Client: How can a nanobody cover exposed hydrophobic side chains while accommodating the charged ones around them? That is the problem at this site on the Mesorhizobium nucleotidyl transferase AbiEii toxin, from a type IV toxin-antitoxin system.

The target sequence is: MTTIEATRTFWDKVVVAHGLRRWYERRGELRQEGQRVSRHYYDLHCLLGSETGKAALGDLDLGADCVRHARMFFDRPDYDLASAVPGSFAIAPAPKMVDALTRDYANTAAMIFGTPPSFDDILESARQIEQDINTHS

The starting nanobody is: EVQLVESGGGLVQPGGSLTLSCAASGSDFSKLALAWYRQAPGKKRELVAGINTDDRTLYMDSVKGRFTISRDNAKNSVYLQMNSLRAEDTAVYYCAAGDPDSLEWVYWGQGTLVTVSS

A model of the two together, with the target as the first chain:
């Protein structure tokens, strides 16, 4: 069965990564652990490598709009979406999150056609996105 | 494990009206945020309207005053009333649902085509 995966914009995935990082900081646990939560970081890695993702990375107004929409529908305090602004985005996983995400990625990678990217490359993409968004000037 | 099924799409003339329906099954509907998205050929999927669990609504600017989202928790359904339709409203319309705790629209329908053409 072909599943039509919801096309999420680059910025929707940035907001998810931010929320997951803030959730971890507040709760000490990975939100949705064991449910292929690493897919969101994989998606960011793939989007960053595309022309669409590269263009979106520079569109901070689109990013702010995505945050406003998420705050309307998904605004738990532990996601701290109020801090999802340039200068304070937290996209890269916290160091203690990495072990759980790496284990989760083994399951996500099994579902990828071809050679899946290494999780280290995925983490580097998350770090690059965070740096670019927070130091954009 | 929510399944969403859209209906009500079709061909309509400019200035006409349609009502889209989305029936949900499998989960506690009253605890879901609901939205309608659309995707026109060659464009990004975009939020058209959303309705939260407390009935607060949000509309994209180009549809305000023409479209109305509503929910009926007793019938596990969300609706989009579309009035004063224009050619630029032509798109596949998708129903989406998410638990407010999930940060994402987890459940999606297959879409229903709306064509606005004379």
């Amino acid at each position: 069965m072909t599943t039509i995966e919801a096309t999420r914009t680059f910025w929707d995935k940035v907001v998810v990564a931010h929320g997951l990082r803030r959730w971890y900081e507040r709760r000490g646990e990975l939100r949705q652990e064991g449910q292929r939560v690493s897919r969101h970081y994989y998606d960011l890695h793939c989007l960053l490598g595309s022309e669409t993702g590269k263009a979106a990375l520079g569109d901070l107004d689109l990013g702010a709009d995505c945050v406003r929409h998420a705050r309307m529908f998904f605004d738990r305090p532990d996601y701290d979406l109020a801090s999802a602004v340039p200068g304070s985005f937290a996209i890269a996983p916290a160091p203690k999150m990495v072990d759980a995400l790496t284990r989760d990625y083994a399951n996500t990678a099994a579902m990828i056609f071809g050679t899946p990217p290494s999780f280290d490359d995925i983490l580097e993409s998350a770090r690059q996105i965070e740096q670019d968004i927070n130091t954009h000037s | 494990e929510v399944q969403l099924v859209e209906s009500g799409g079709g061909l309509v003339q400019p200035g006409g009206s349609l009502t889209l329906s989305c029936a949900a099954s499998g989960s506690d509907f009253s605890k879901l945020a609901l939205a309608w998205y659309r995707q026109a050929p060659g464009k990004k999927r975009e939020l058209v309207a959303g309705i939260n669990t407390d009935d607060r609504t949000l509309y994209m600017d180009s549809v305000k005053g023409r479209f109305t989202i509503s929910r009926d928790n007793a019938k596990n359904s969300v609706y989009l009333q579309m009035n004063s339709l224009r050619a630029e409203d032509t798109a596949v319309y998708y129903c989406a649902a998410g638990d407010p705790d999930s940060l994402e629209w987890v459940y999606w329908g297959q879409g229903t085509l709306v064509t606005v053409s004379s």

Consultant: All structures and binding changes here are computed predictions, not observations. Numbering is sequential along each chain, and each nanobody mutant is compared with the template, the best design so far.

Client: What about G50S+T57D in CDR2? Gly50 only grazes target Phe73, as Thr57 does target Met72.

Consultant: Predicted affinity falls sharply, and no reliable pose emerges. Serine may crowd the interface, or aspartate may suit its nonpolar neighbour poorly, but the pair does not separate these causes.

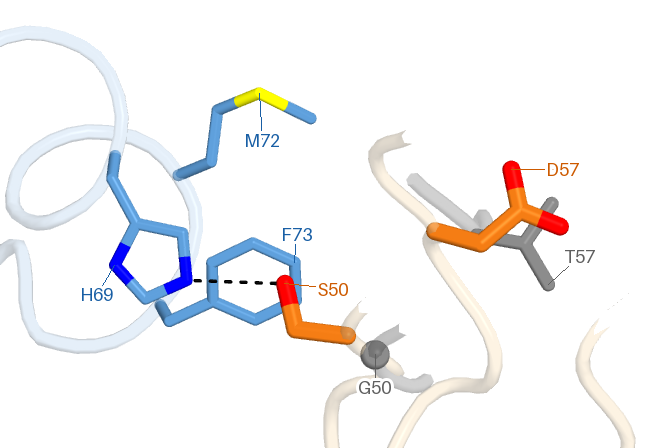
G50S+T57D near target His69, Met72 and Phe73, with old side chains gray, new ones orange and target residues blue. Dashes in these pictures mark polar contacts in a single prediction; the text counts only contacts that most of the models share.

Client: And A33L in CDR1, where alanine rests against target Phe73?

Consultant: It is expected to hurt. The nanobody cannot be placed with confidence, perhaps because leucine is too large for the space beside the ring.

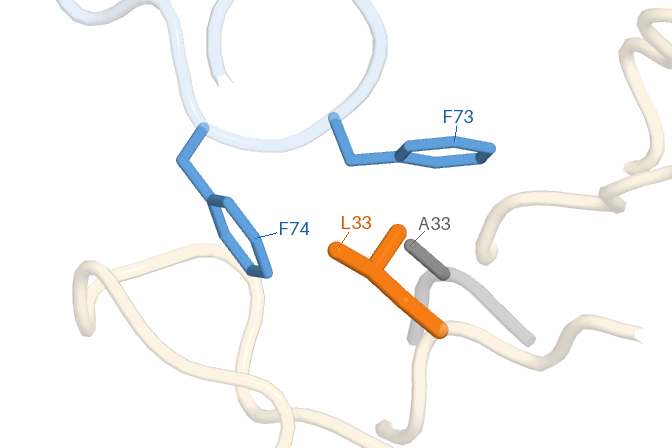
A33L beside target Phe73 and Phe74.

Client: How does T57M+L103F fare? Thr57 brushes target Met72, while Leu103 in CDR3 lies against target Val16, Gly19, Tyr79 and Leu81.

Consultant: This mutant is expected to be a weaker binder, and its pose is uncertain. A rigid ring may fit that patch poorly, although Met57 could also be responsible.

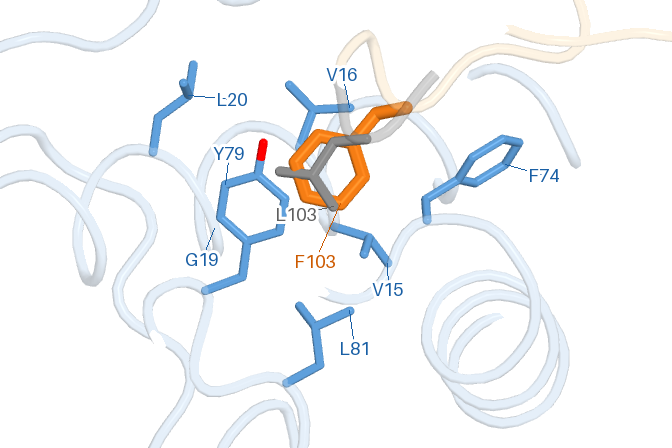
L103F among target Val16, Gly19, Tyr79 and Leu81.

Client: What of R56G+E104M? Arg56 in CDR2 hardly reaches target Met72, and Glu104 in CDR3 forms a salt bridge with target Arg39.

Consultant: Predicted affinity rises, making this the template. Gly56 has no lasting target contact, while Met104 lies along target Asp12, Lys13 and Val16, and framework Lys44 pairs with target Asp59. Neutral packing beside Asp12 may be worth more than the lost salt bridge, but either mutation could contribute.

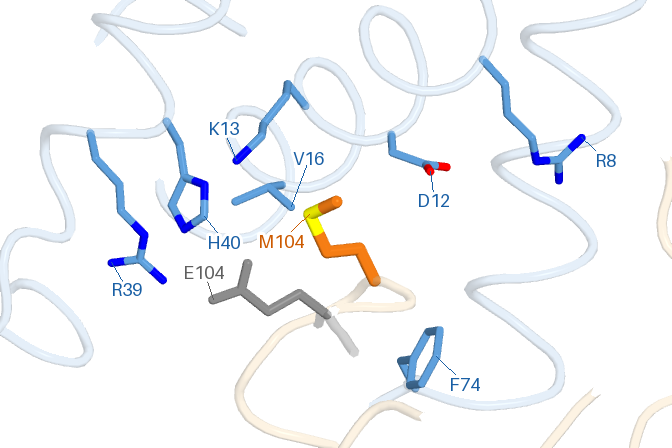
E104M with target Asp12, Lys13, Val16 and Arg39.

Client: And G50A alone, at the glycine that skims target Phe73?

Consultant: It is predicted to be severely damaging, with no dependable pose. Together with the serine mutant, this suggests that the position lacks room for a side chain or needs glycine's backbone freedom.

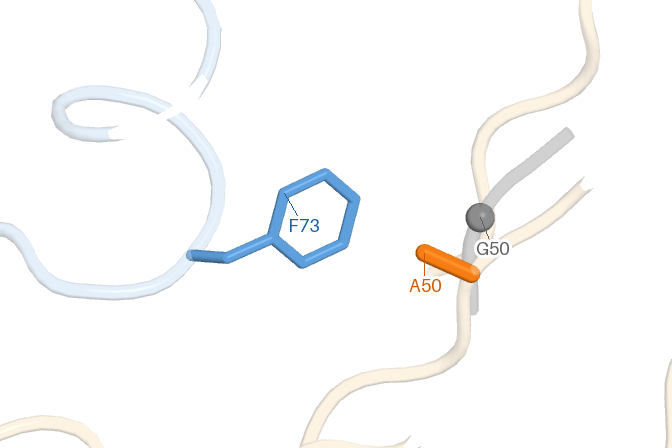
G50A next to target Phe73.

Client: What happens with A33V+P100Y? Ala33 meets target Phe73, and Pro100 in CDR3 leans on target Arg76.

Consultant: The pair is predicted to be tolerated, without a gain, so the template stays. Val33 touches target Phe73 and Phe74. Tyr100 meets target Phe74 and Arg76 and makes a backbone hydrogen bond to Tyr79. Losses may offset this, since binder Asn52 leaves Phe73 and the Lys44 salt bridge disappears.

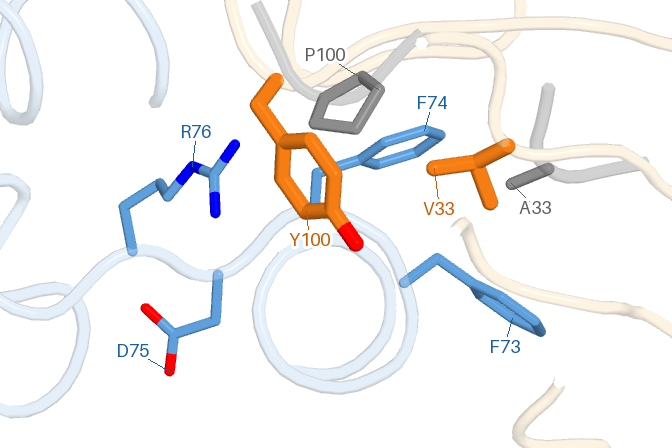
A33V+P100Y with target Phe73, Phe74 and Arg76.

Client: How about L103M? In this template, the leucine contacts target Val16 and Tyr79.

Consultant: That is expected to help, and it is carried forward. Met103 keeps both contacts and also reaches target Gly19. A flexible, unbranched chain probably follows this helix surface better than leucine or phenylalanine.

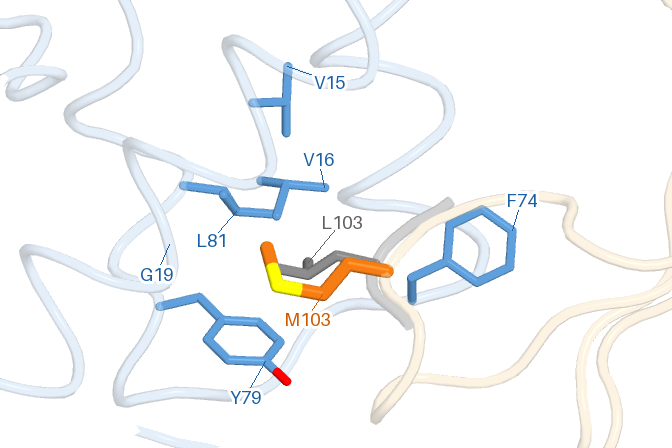
L103M among target Val16, Gly19 and Tyr79.

Client: And A33D+N52L? Both existing residues touch target Phe73, and Asn52 in CDR2 hydrogen-bonds to the backbone of target Met72.

Consultant: Predicted affinity falls steeply. Both replacements still meet Phe73, but the pose shifts, the hydrogen bond goes, and framework Arg45 loses its salt bridge with target Glu5. Placing a carboxylate against a nonpolar ring is plausibly costly, though Leu52 may share the blame.

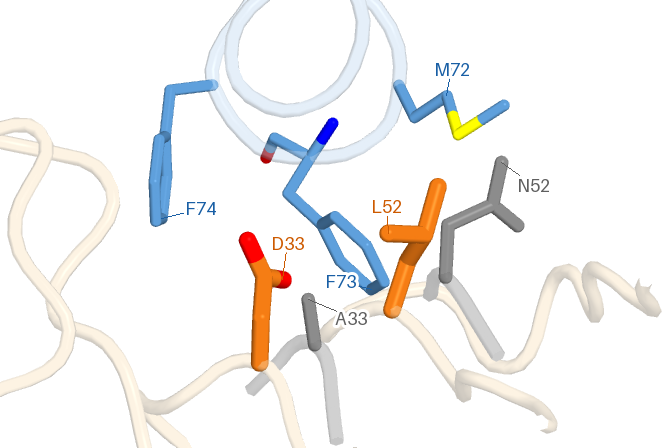
A33D+N52L beside target Met72, Phe73 and Phe74.

Client: What does I51V+D101S do? Ile51 in CDR2 scarcely meets target Phe73, while Asp101 in CDR3 forms salt bridges with target Arg31 and Arg76.

Consultant: Predicted affinity holds about level, and neither mutation is kept. Val51 remains marginal, and Ser101 makes a backbone hydrogen bond to Arg31. The lost salt bridges may be worth little, as is common where water competes for the charges.

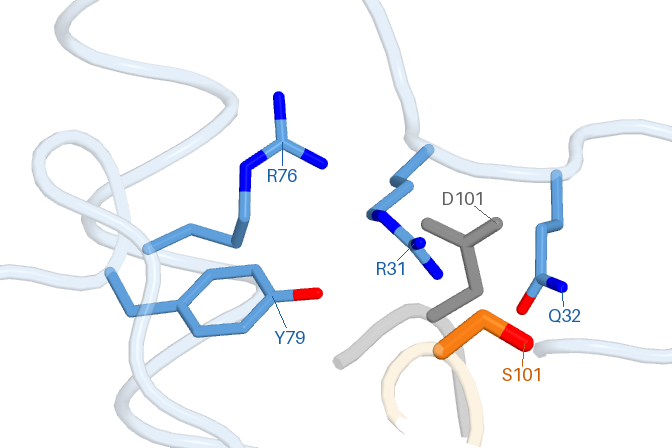
D101S near target Arg31, Gln32, Arg76 and Tyr79.

Client: And P100E? The proline now rests on target Phe74 and Arg76, with a backbone hydrogen bond to target Tyr79.

Consultant: It is predicted to be tolerated but no better, leaving the template unchanged. Glu100 preserves those contacts and adds a salt bridge to Arg76, which may only repay the cost of shedding water.

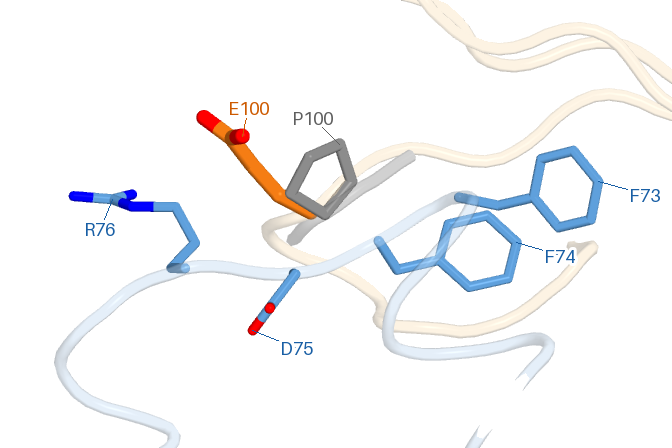
P100E beside target Phe74, Asp75 and Arg76.

Client: What about D99S in CDR3, where aspartate makes only glancing contact with target Phe74?

Consultant: This mutant is expected to be a stronger binder and becomes the template. Ser99 touches Phe74 just as lightly, so contacts do not explain the gain. Removing a charge near the ring without adding bulk is one possible reason.

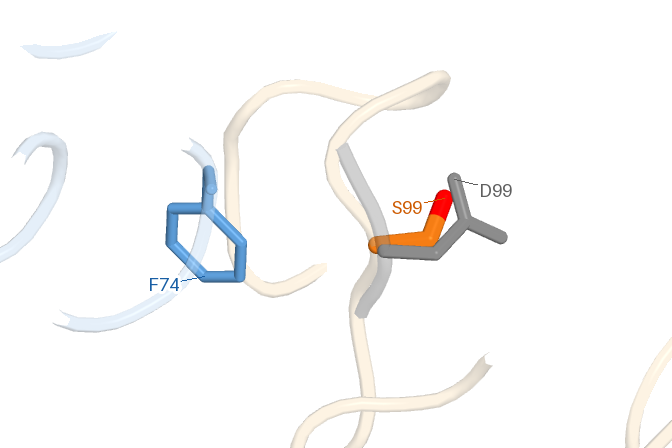
D99S near target Phe74.

Client: How does D101S behave alone? The aspartate has salt bridges to target Arg31 and Arg76, plus a backbone hydrogen bond to Arg31.

Consultant: Little change in binding is expected, and Asp101 stays. Serine retains the backbone bond and adds hydrogen bonds to target Glu33 and Gln35, which may compensate for the missing charge pairs.

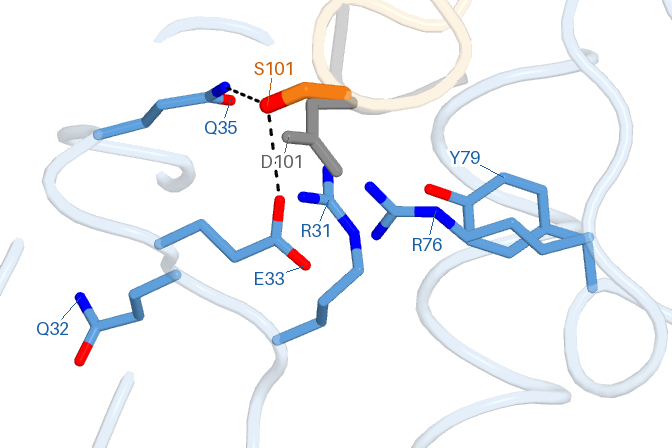
D101S with target Arg31, Glu33, Gln35 and Arg76.

Client: And M104E+W105I in CDR3? Met104 lies against target Asp12 and Lys13, and Trp105 covers target Phe73 and Phe74.

Consultant: Together they are expected to hurt badly. Glu104 forms salt bridges with target Lys13 and Arg39, while Ile105 reaches only Phe74. Charge pairing apparently cannot replace the lost packing, though neither mutation's share is isolated.

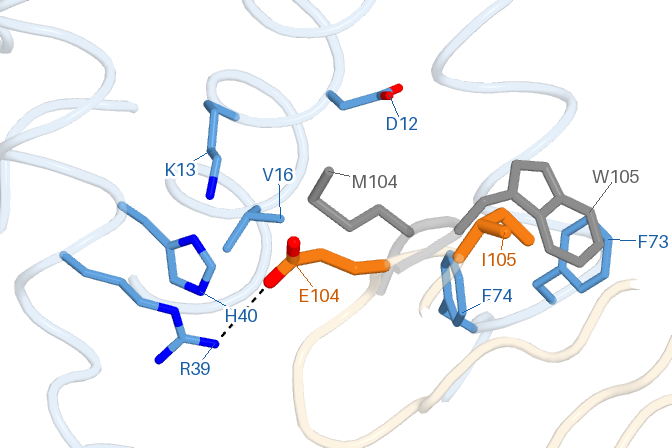
M104E+W105I among target Asp12, Lys13, Arg39, Phe73 and Phe74.

Client: What follows from S99Y, at the serine that brushes target Phe74?

Consultant: A much weaker binder is expected. Tyrosine still hardly touches Phe74, while binder Ala33 loses target Phe73 and binder Asn52 loses its bond to target Met72. Despite new framework contacts, the bulky ring probably disturbs the neighbouring loops.

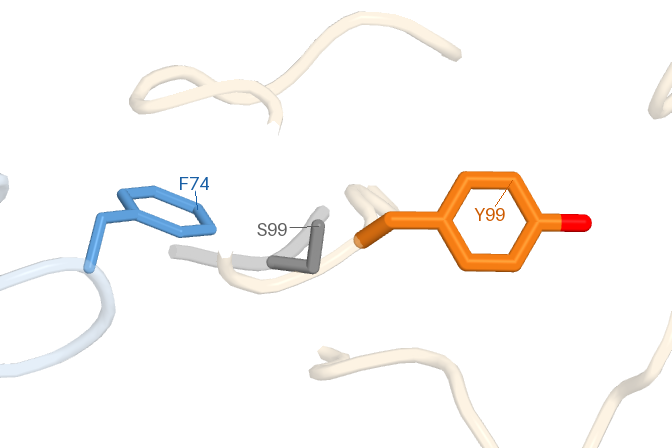
S99Y near target Phe74.

Client: And N52S? The asparagine bonds to the target's Met72 backbone and sits against its Phe73.

Consultant: Predicted affinity is essentially unchanged, so the template keeps Asn52. Serine only grazes both residues, suggesting that the hydrogen bond is dispensable when the replacement is small and polar.

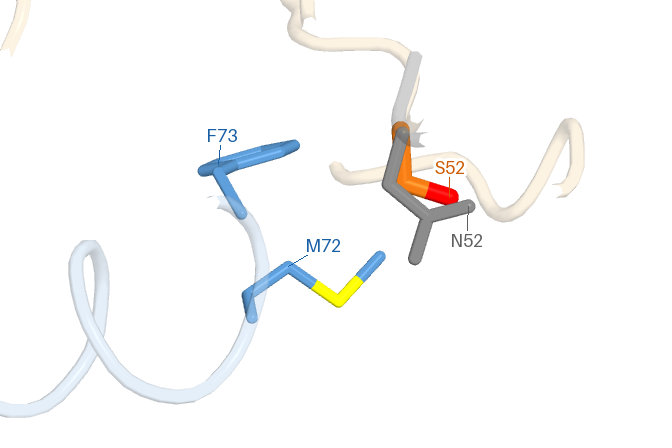
N52S beside target Met72 and Phe73.

Client: Which design ranks highest overall?

Consultant: The one carrying R56G+D99S+L103M+E104M, which is expected to be a far stronger binder than the start and has a confidently predicted interface.

Its sequence is: EVQLVESGGGLVQPGGSLTLSCAASGSDFSKLALAWYRQAPGKKRELVAGINTDDGTLYMDSVKGRFTISRDNAKNSVYLQMNSLRAEDTAVYYCAAGSPDSMMWVYWGQGTLVTVSS

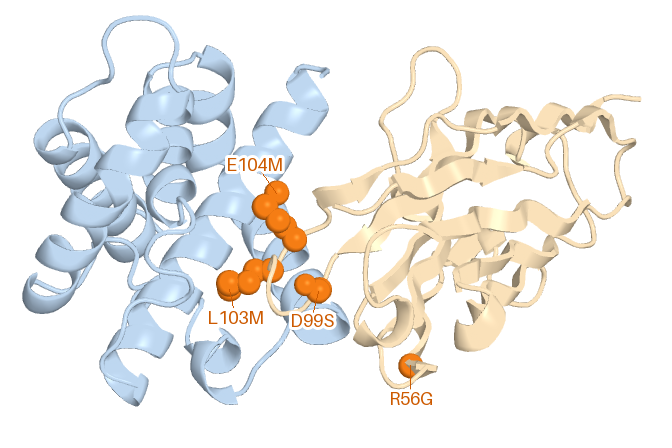
The whole final complex, with the target pale blue, the binder pale orange and side chains that differ from the start as orange spheres.

Client: So what does this target want from a binder?

Consultant: The predictions favor close nonpolar coverage of target Phe73 and Phe74, supplied by binder Ala33, Pro100 and Trp105. They favor flexible methionine at 103, against target Val16, Gly19 and Tyr79, and probably at 104, whose mutations never come alone. Binder Lys44, Arg45, Leu47 and Leu58 extend the interface to target Ile4, Glu5, His69 and Met72, respectively.

They also favor small binder residues near the two rings: glycine at 50, serine at 99, and alanine or perhaps valine at 33. There is more freedom at 52 and 101, which accept serine, and at 100, which accepts glutamate or, alongside Val33, tyrosine. Extra salt bridges bring no evident predicted benefit. The changes to avoid are any side chain at 50, bulk at 33 or 99 and, less certainly, charge at 33 or a smaller residue at 105.